Target, septicolysin from Bacillales (possibly a single domain of it): MKITLAQAINLLSSLHKKVSDLHVELINIHVIEVPKGETYTPFERTVKVVLQEFTDIQQDLLELKESIQQANLHNQVEWDGSSISMTRAIETAKQLRERLDLLKMMATTQKREYNVHHRSGAIMERIALFDPAAYKKQAEKLSRQVELLSSRIDKVNYTVEIEVPLAAKYLEA

Starting design, a 65-residue minibinder: MNVLAKLRGKSKRKQRQILEALLTYFKINLDASPEDAEEAARLIEEGKFEEAAEILDEIFDKAFQ

Computed backbone of the complex, before any changes:
Amino acid sequence: MKITLAQAINLLSSLHKKVSDLHVELINIHVIEVPKGETYTPFERTVKVVLQEFTDIQQDLLELKESIQQANLHNQVEWDGSSISMTRAIETAKQLRERLDLLKMMATTQKREYNVHHRSGAIMERIALFDPAAYKKQAEKLSRQVELLSSRIDKVNYTVEIEVPLAAKYLEA
Amino acid sequence: MNVLAKLRGKSKRKQRQILEALLTYFKINLDASPEDAEEAARLIEEGKFEEAAEILDEIFDKAFQ
């Protein structure tokens, strides 16, 4: 079945949710608590069946993740004057977002603040050792770059198709 | 993800088991940040299961943003 890279990523999320639900089910059914000497009603599903479904979905997760990783290595995004793989583009976007968070923290720092030291009662001055307005300008520029890179990644995610035979099992009505 | 809904109607013992299993799964498979993982673990240890569930939902959402 051919699906977009975006659809494959959504399927990956869905399979992680299914495995999470199987973990919860296993915890619910692996033991039962009843008063000593009393009988109990067997659960509809057995531990063996739940574990088999768990391992079956794990195999599908391995195959799907490999397919996505191959697609990310073999498809490209134009960035900073050159063509880079989707793998590199995605990691670059993560690093830029981390840097943007740091620049935003610097940009929102007050140039000078006064506080009372809670132990001594002395009036303290907190002084920024940098120019917050300059960092605000850098953050704004970086934010636009993050948006541009994210948009280019999204375009690849929504246009590239990959062959995922297992998708028929999960996506067909 | 709605981890809190998965705890509904369970004993405290089962709720802790569920949260610990999901935290372990998310740490291994979803690349949870050390800060989020440590906070969730602390909340589970302290019996603050609703707060731990919220952190686990955040970990899941970040993995697929």

The site was a helical surface of the target, running from I9 to N28 and including L61. It offered the nonpolar side chains I9, L12, V19, V24 and I27, interspersed with the polar or charged S13, H16, K17, S20, D21, H23 and N28. The binder faced it with its first, second and fourth helices and a few loop residues. Every structure and every effect on binding described here was predicted by computation, and none was measured.

## Step 1: F60E

F60, in the binder's fourth helix, lay against target H16 and K17. The replacement F60E was strongly disfavored by the calculation, and no reliable bound arrangement emerged. Glutamate might in principle pair with a lysine, but that possibility apparently did not compensate for losing a flat, nonpolar ring.

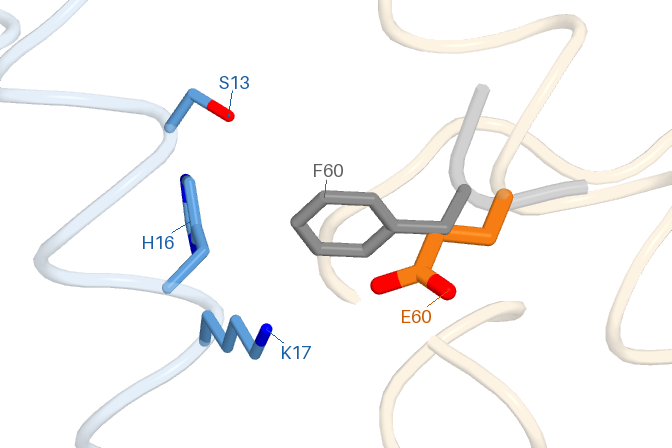
F60E near target S13, H16 and K17, with the old side chain in gray, the new one in orange and target residues in blue. Only one of the repeated predictions is pictured each time, with dashes for its possible hydrogen bonds; the text counts only contacts that most of the models share.

## Step 2: F60W

F60W put a larger aromatic group in place of the same ring beside target H16 and K17. It scored far below the starting design. W60 still touched both residues, but contacts shifted elsewhere: binder L22 moved from target S20 to V24, and binder Y25 lost target H23. The extra bulk may have altered how the whole binder sat.

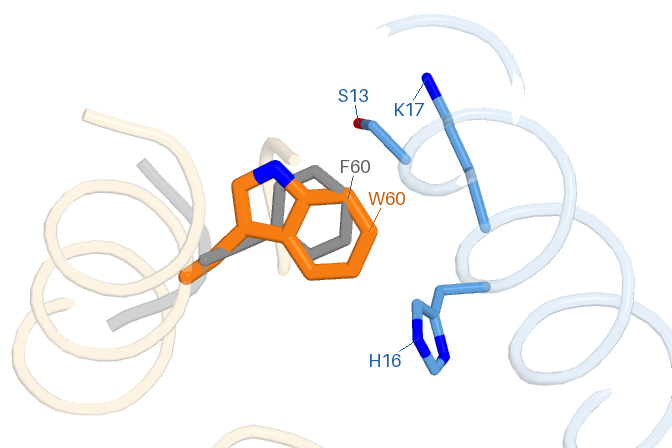
F60W beside target S13, H16 and K17.

## Step 3: F26T

F26, in the binder's second helix, only grazed target S20. F26T was predicted to be harmful. T26 made no lasting target contact, and binder K10, L22 and Y25 each lost a partner, although other contacts formed. The phenylalanine may have supported neighboring side chains more than it engaged the target.

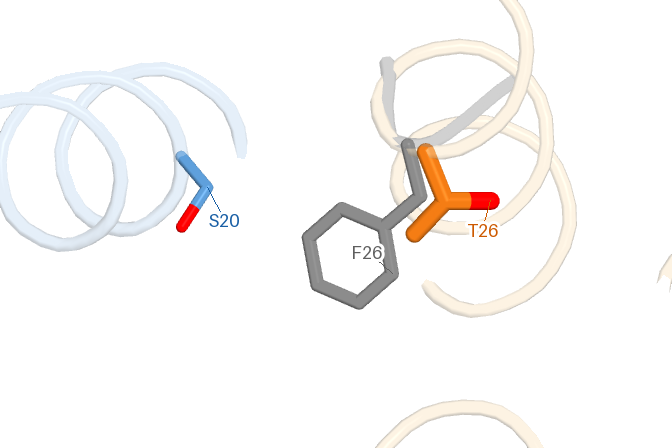
F26T and target S20.

## Step 4: K14W

K14, in the binder's second helix, rested on target N28 and formed a hydrogen bond to its backbone. K14W scored below the starting design. The tryptophan reached target I27 and V31, but the hydrogen bond disappeared, as did the contact of binder K10 with N28. New nonpolar contact seemingly did not repay what was given up.

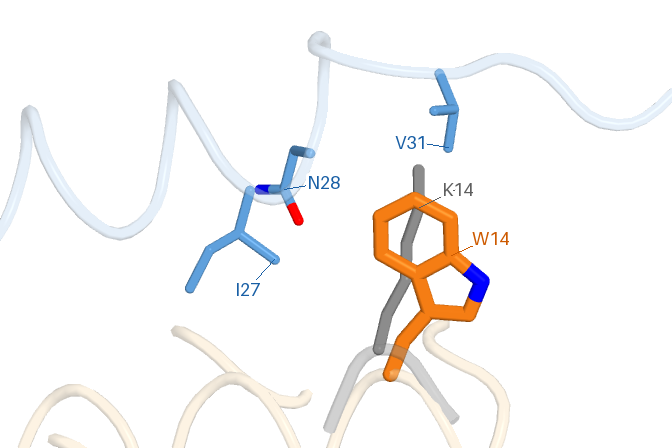
K14W with target I27, N28 and V31.

## Step 5: K6R and F60V

K6, in the binder's first helix, formed a salt bridge with target D21 and touched V24, while binder F60 covered target H16 and K17. Together, K6R and F60V were predicted to be very harmful, leaving the binder's placement uncertain. Arginine preserves the charge, so the earlier results at position 60 made valine the likelier cause, but the two were not separated.

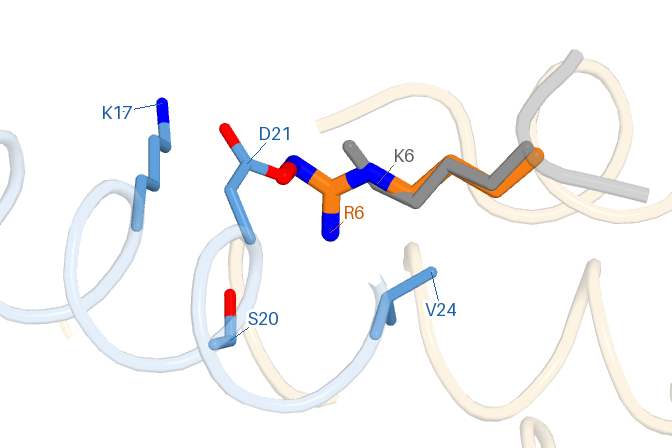
K6R among target K17, S20, D21 and V24.

## Step 6: I18L

I18, in the binder's second helix, sat against target V24 and I27. The calculation strongly disfavored I18L and gave no dependable model of the complex. Leucine is the same size as isoleucine but branches farther from the backbone, which suggests that this patch was sensitive to shape as well as nonpolar character.

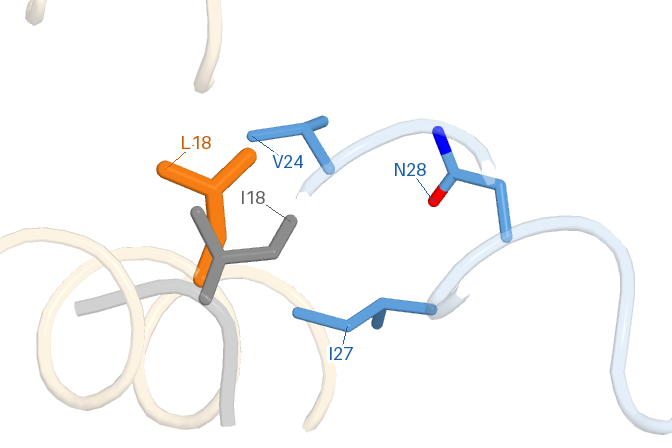
I18L facing target V24, I27 and N28.

## Step 7: L4R and A21V

Binder L4, in the first helix, had no persistent target contact, and A21, in the second, just brushed target H23 and I27. The combination of L4R and A21V scored above the starting design and was carried forward as the best design so far.

R4 also stayed clear of the target, whereas V21 settled against target H23. Binder L22 gained target V24, and binder K10 lost target N28. Valine may have filled a small gap and arginine may have suited an exposed position, but neither replacement could be credited alone.

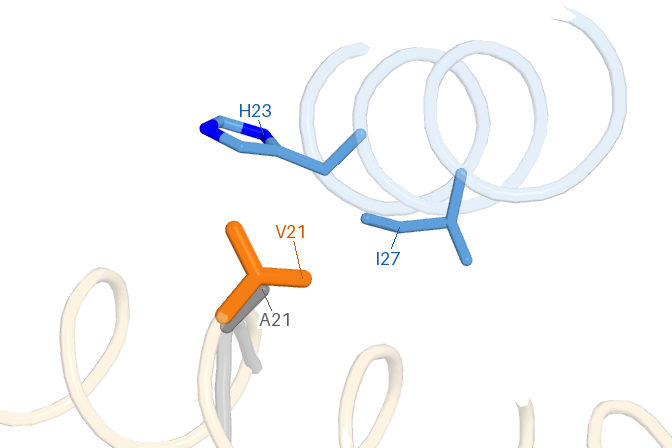
A21V next to target H23 and I27.

## Step 8: Q17L and F60Y

Q17, in the binder's second helix, touched target I27, and binder F60 still met target H16 and K17. Q17L with F60Y scored far below the best design so far. No trustworthy complex was obtained. Tyrosine adds only a hydroxyl group, yet a snug site might have no room for it; the leucine could also have been responsible.

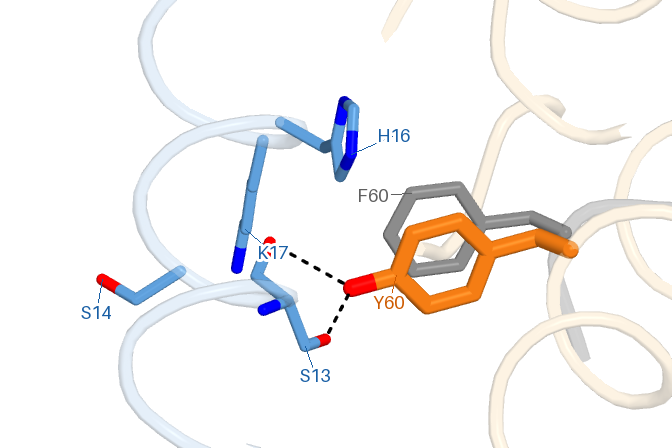
F60Y with target S13, S14, H16 and K17.

## Step 9: T24K

T24, in the binder's second helix, made no regular contact with the target. T24K was favored by the calculation and joined L4R and A21V in the best design so far. K24 did not engage the target either, so contacts did not explain the gain. Lysine generally suits a helix better than threonine does and may have steadied this one.

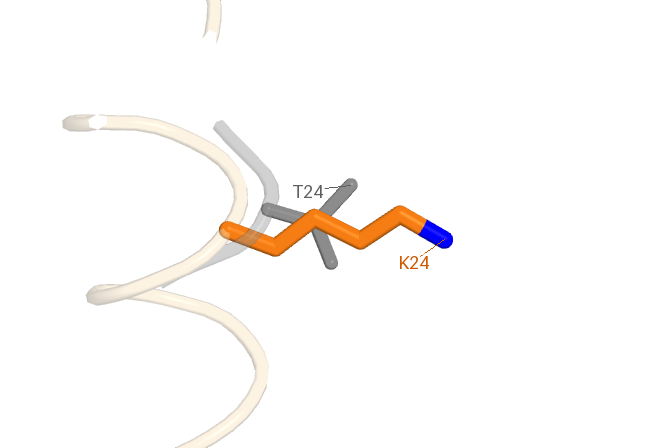
T24K, with no target residue close enough to be drawn.

## Step 10: Q17Y

Q17Y replaced the binder's flexible glutamine beside target I27 with an aromatic ring. The change was predicted to be harmful. Y17 retained the contact with I27, and binder V21 picked up that residue too. The contacts thus gave no clear reason for the decline.

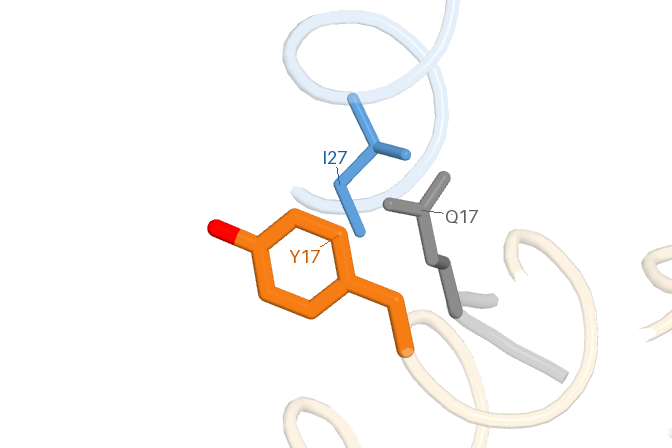
Q17Y beside target I27.

## Step 11: I18M

I18M introduced an unbranched side chain where the binder's isoleucine met target V24 and I27. It scored below the best design so far, although M18 reached both residues. As with leucine, being nonpolar was apparently insufficient. Isoleucine's compact shape, branched close to the backbone, probably fitted more closely.

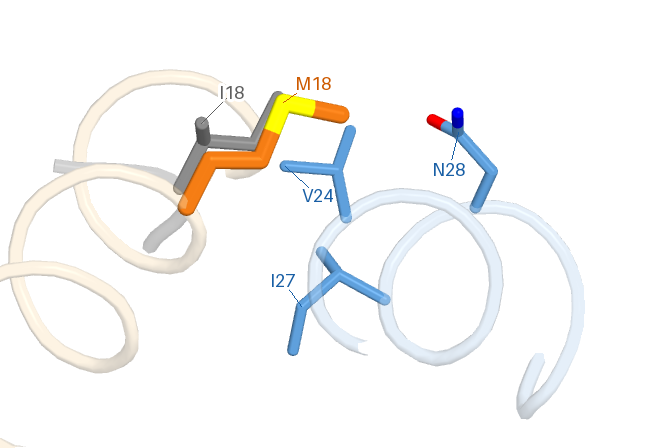
I18M against target V24, I27 and N28.

## Step 12: K14S and Y25F

By this stage, binder K14 only skimmed target I27 and N28. Y25, in the binder's second helix, formed a hydrogen bond with target H16 and lay against V19 and H23. K14S and Y25F together were strongly disfavored by the calculation, which could not place the binder with confidence. Phenylalanine lacks the hydroxyl needed for that bond, a plausible cause, though the serine may have contributed.

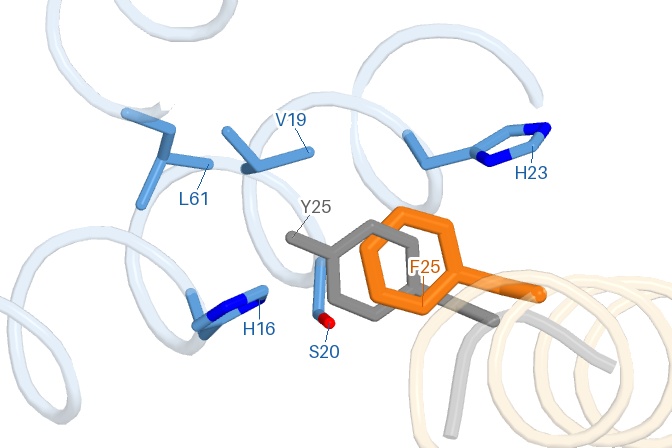
Y25F amid target H16, V19, S20, H23 and L61.

## Step 13: I18Y and L30I

Binder I18 spanned target V24 and I27, while L30, in a binder loop, touched target H16. The pair I18Y and L30I was predicted to be very harmful. I30 kept its contact, but Y18 held only V24. Binder M1 and L22 lost target S20, and binder K6 lost target V24, while new contacts appeared at binder V21 and Y25. A ring too large for position 18 could explain this rearrangement, although L30I was never tested alone.

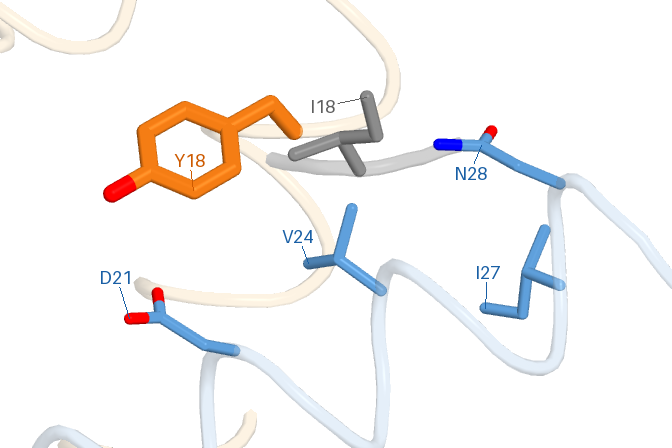
I18Y near target D21, V24, I27 and N28.

## Step 14: K6S

K6S shortened the binder lysine that paired with target D21 and leaned on V24. The replacement was predicted to be harmless, scoring about level with the best design so far, and was not kept. S6 still touched V24 but had no salt bridge. That ion pair probably contributed little, as is common when water competes for exposed charges.

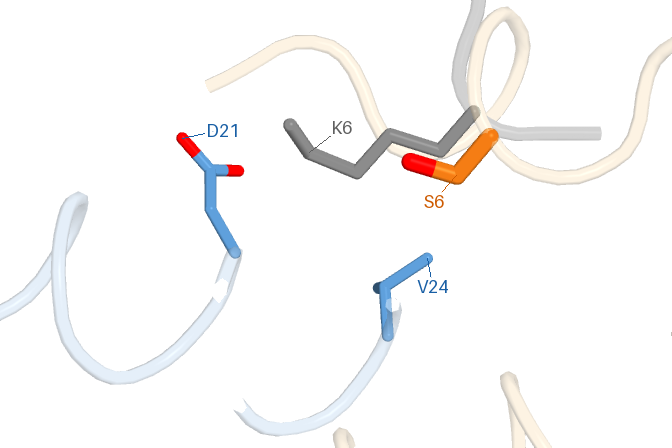
K6S with target D21 and V24.

## Step 15: Y25Q

Y25Q removed the binder tyrosine that bonded to target H16 and covered V19 and H23. The design scored far below the best design so far, with no convincing bound arrangement. Glutamine can form hydrogen bonds but lacks tyrosine's reach and broad face. Together with step 12, this suggested a need for both ring and hydroxyl.

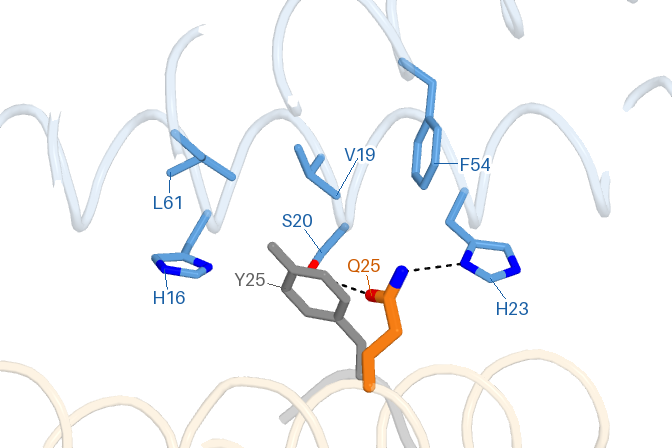
Y25Q surrounded by target H16, V19, S20, H23, F54 and L61.

## Step 16: N29R

N29, at the end of the binder's second helix, had only a glancing contact with target H16. N29R was disfavored by the calculation, even though R29 lay more fully against that histidine. A long, charged side chain may have been awkward in a region already occupied by binder Y25, L30, F60 and F64.

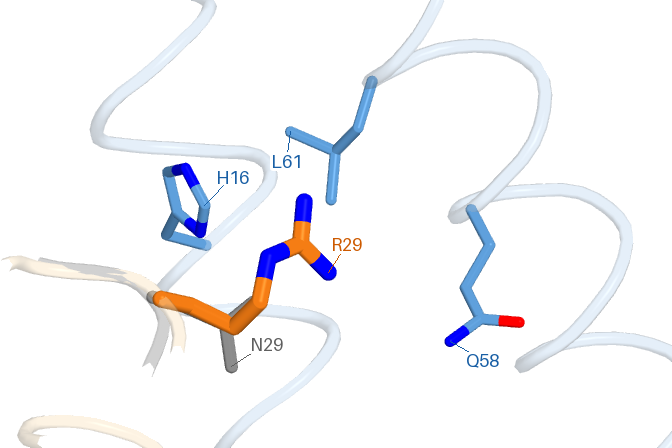
N29R near target H16, Q58 and L61.

## Step 17: F64N

F64, in the binder's fourth helix, rested on target L12, S13 and H16. F64N was predicted to be harmful. N64 kept no stable target contact, presumably because a short, polar side chain could not cover the surface that the ring had spanned.

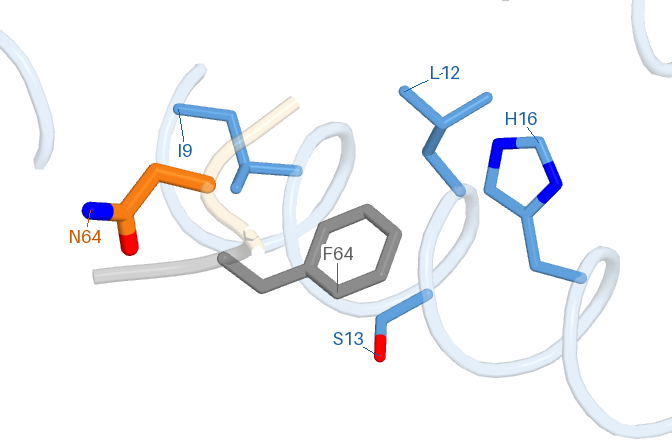
F64N opposite target I9, L12, S13 and H16.

## Step 18: K6Y

K6Y put an aromatic residue in place of the binder lysine that paired with target D21 and touched V24. It was predicted to be helpful and was retained. Y6 formed a hydrogen bond to D21 and lay against both D21 and V24, while binder M1 lost target S20. Since serine had shown the charge to be dispensable, the gain probably came from combining a polar bond with broader packing.

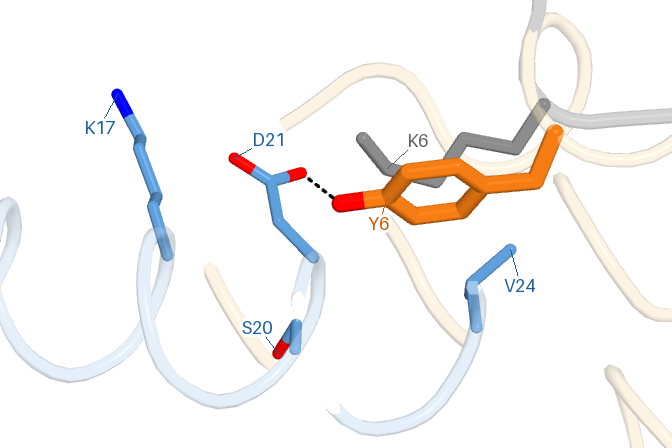
K6Y among target K17, S20, D21 and V24.

## The resulting design and its target

The best design overall carried L4R, K6Y, A21V and T24K. It scored far above the starting design, and its interface was predicted with confidence.

Final sequence: MNVRAYLRGKSKRKQRQILEVLLKYFKINLDASPEDAEEAARLIEEGKFEEAAEILDEIFDKAFQ

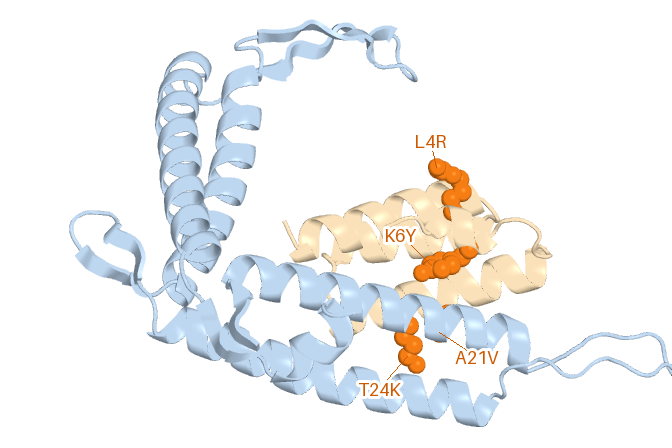
The whole final complex, with the target in pale blue, the binder in pale orange and side chains that differ from the start as orange spheres.

The predictions favored a binder that covered target H16 and its neighbors with closely fitting rings. Phenylalanine was preferred at binder position 60, against target S13, H16 and K17, and at position 64, against target L12, S13 and H16. Tyrosine was preferred at position 25, where it bonded to target H16 and covered V19 and H23.

Farther along the target helix, the calculation favored isoleucine at binder position 18, against target V24 and I27, and tyrosine at position 6, against target D21 and V24. Valine at position 21 met target H23, though its benefit was seen only together with R4. Lysine at position 24 helped without touching the target, and F26 was worth keeping despite its marginal contact.

The changes to avoid, on these predictions, were altering the size or shape of the side chains at binder positions 18 and 60, replacing the rings at 25, 26 and 64 with smaller polar groups, and adding bulk at 14, 17 or 29. New or preserved contacts did not by themselves earn a better prediction; the calculation appeared to reward a side chain's fit to its particular place.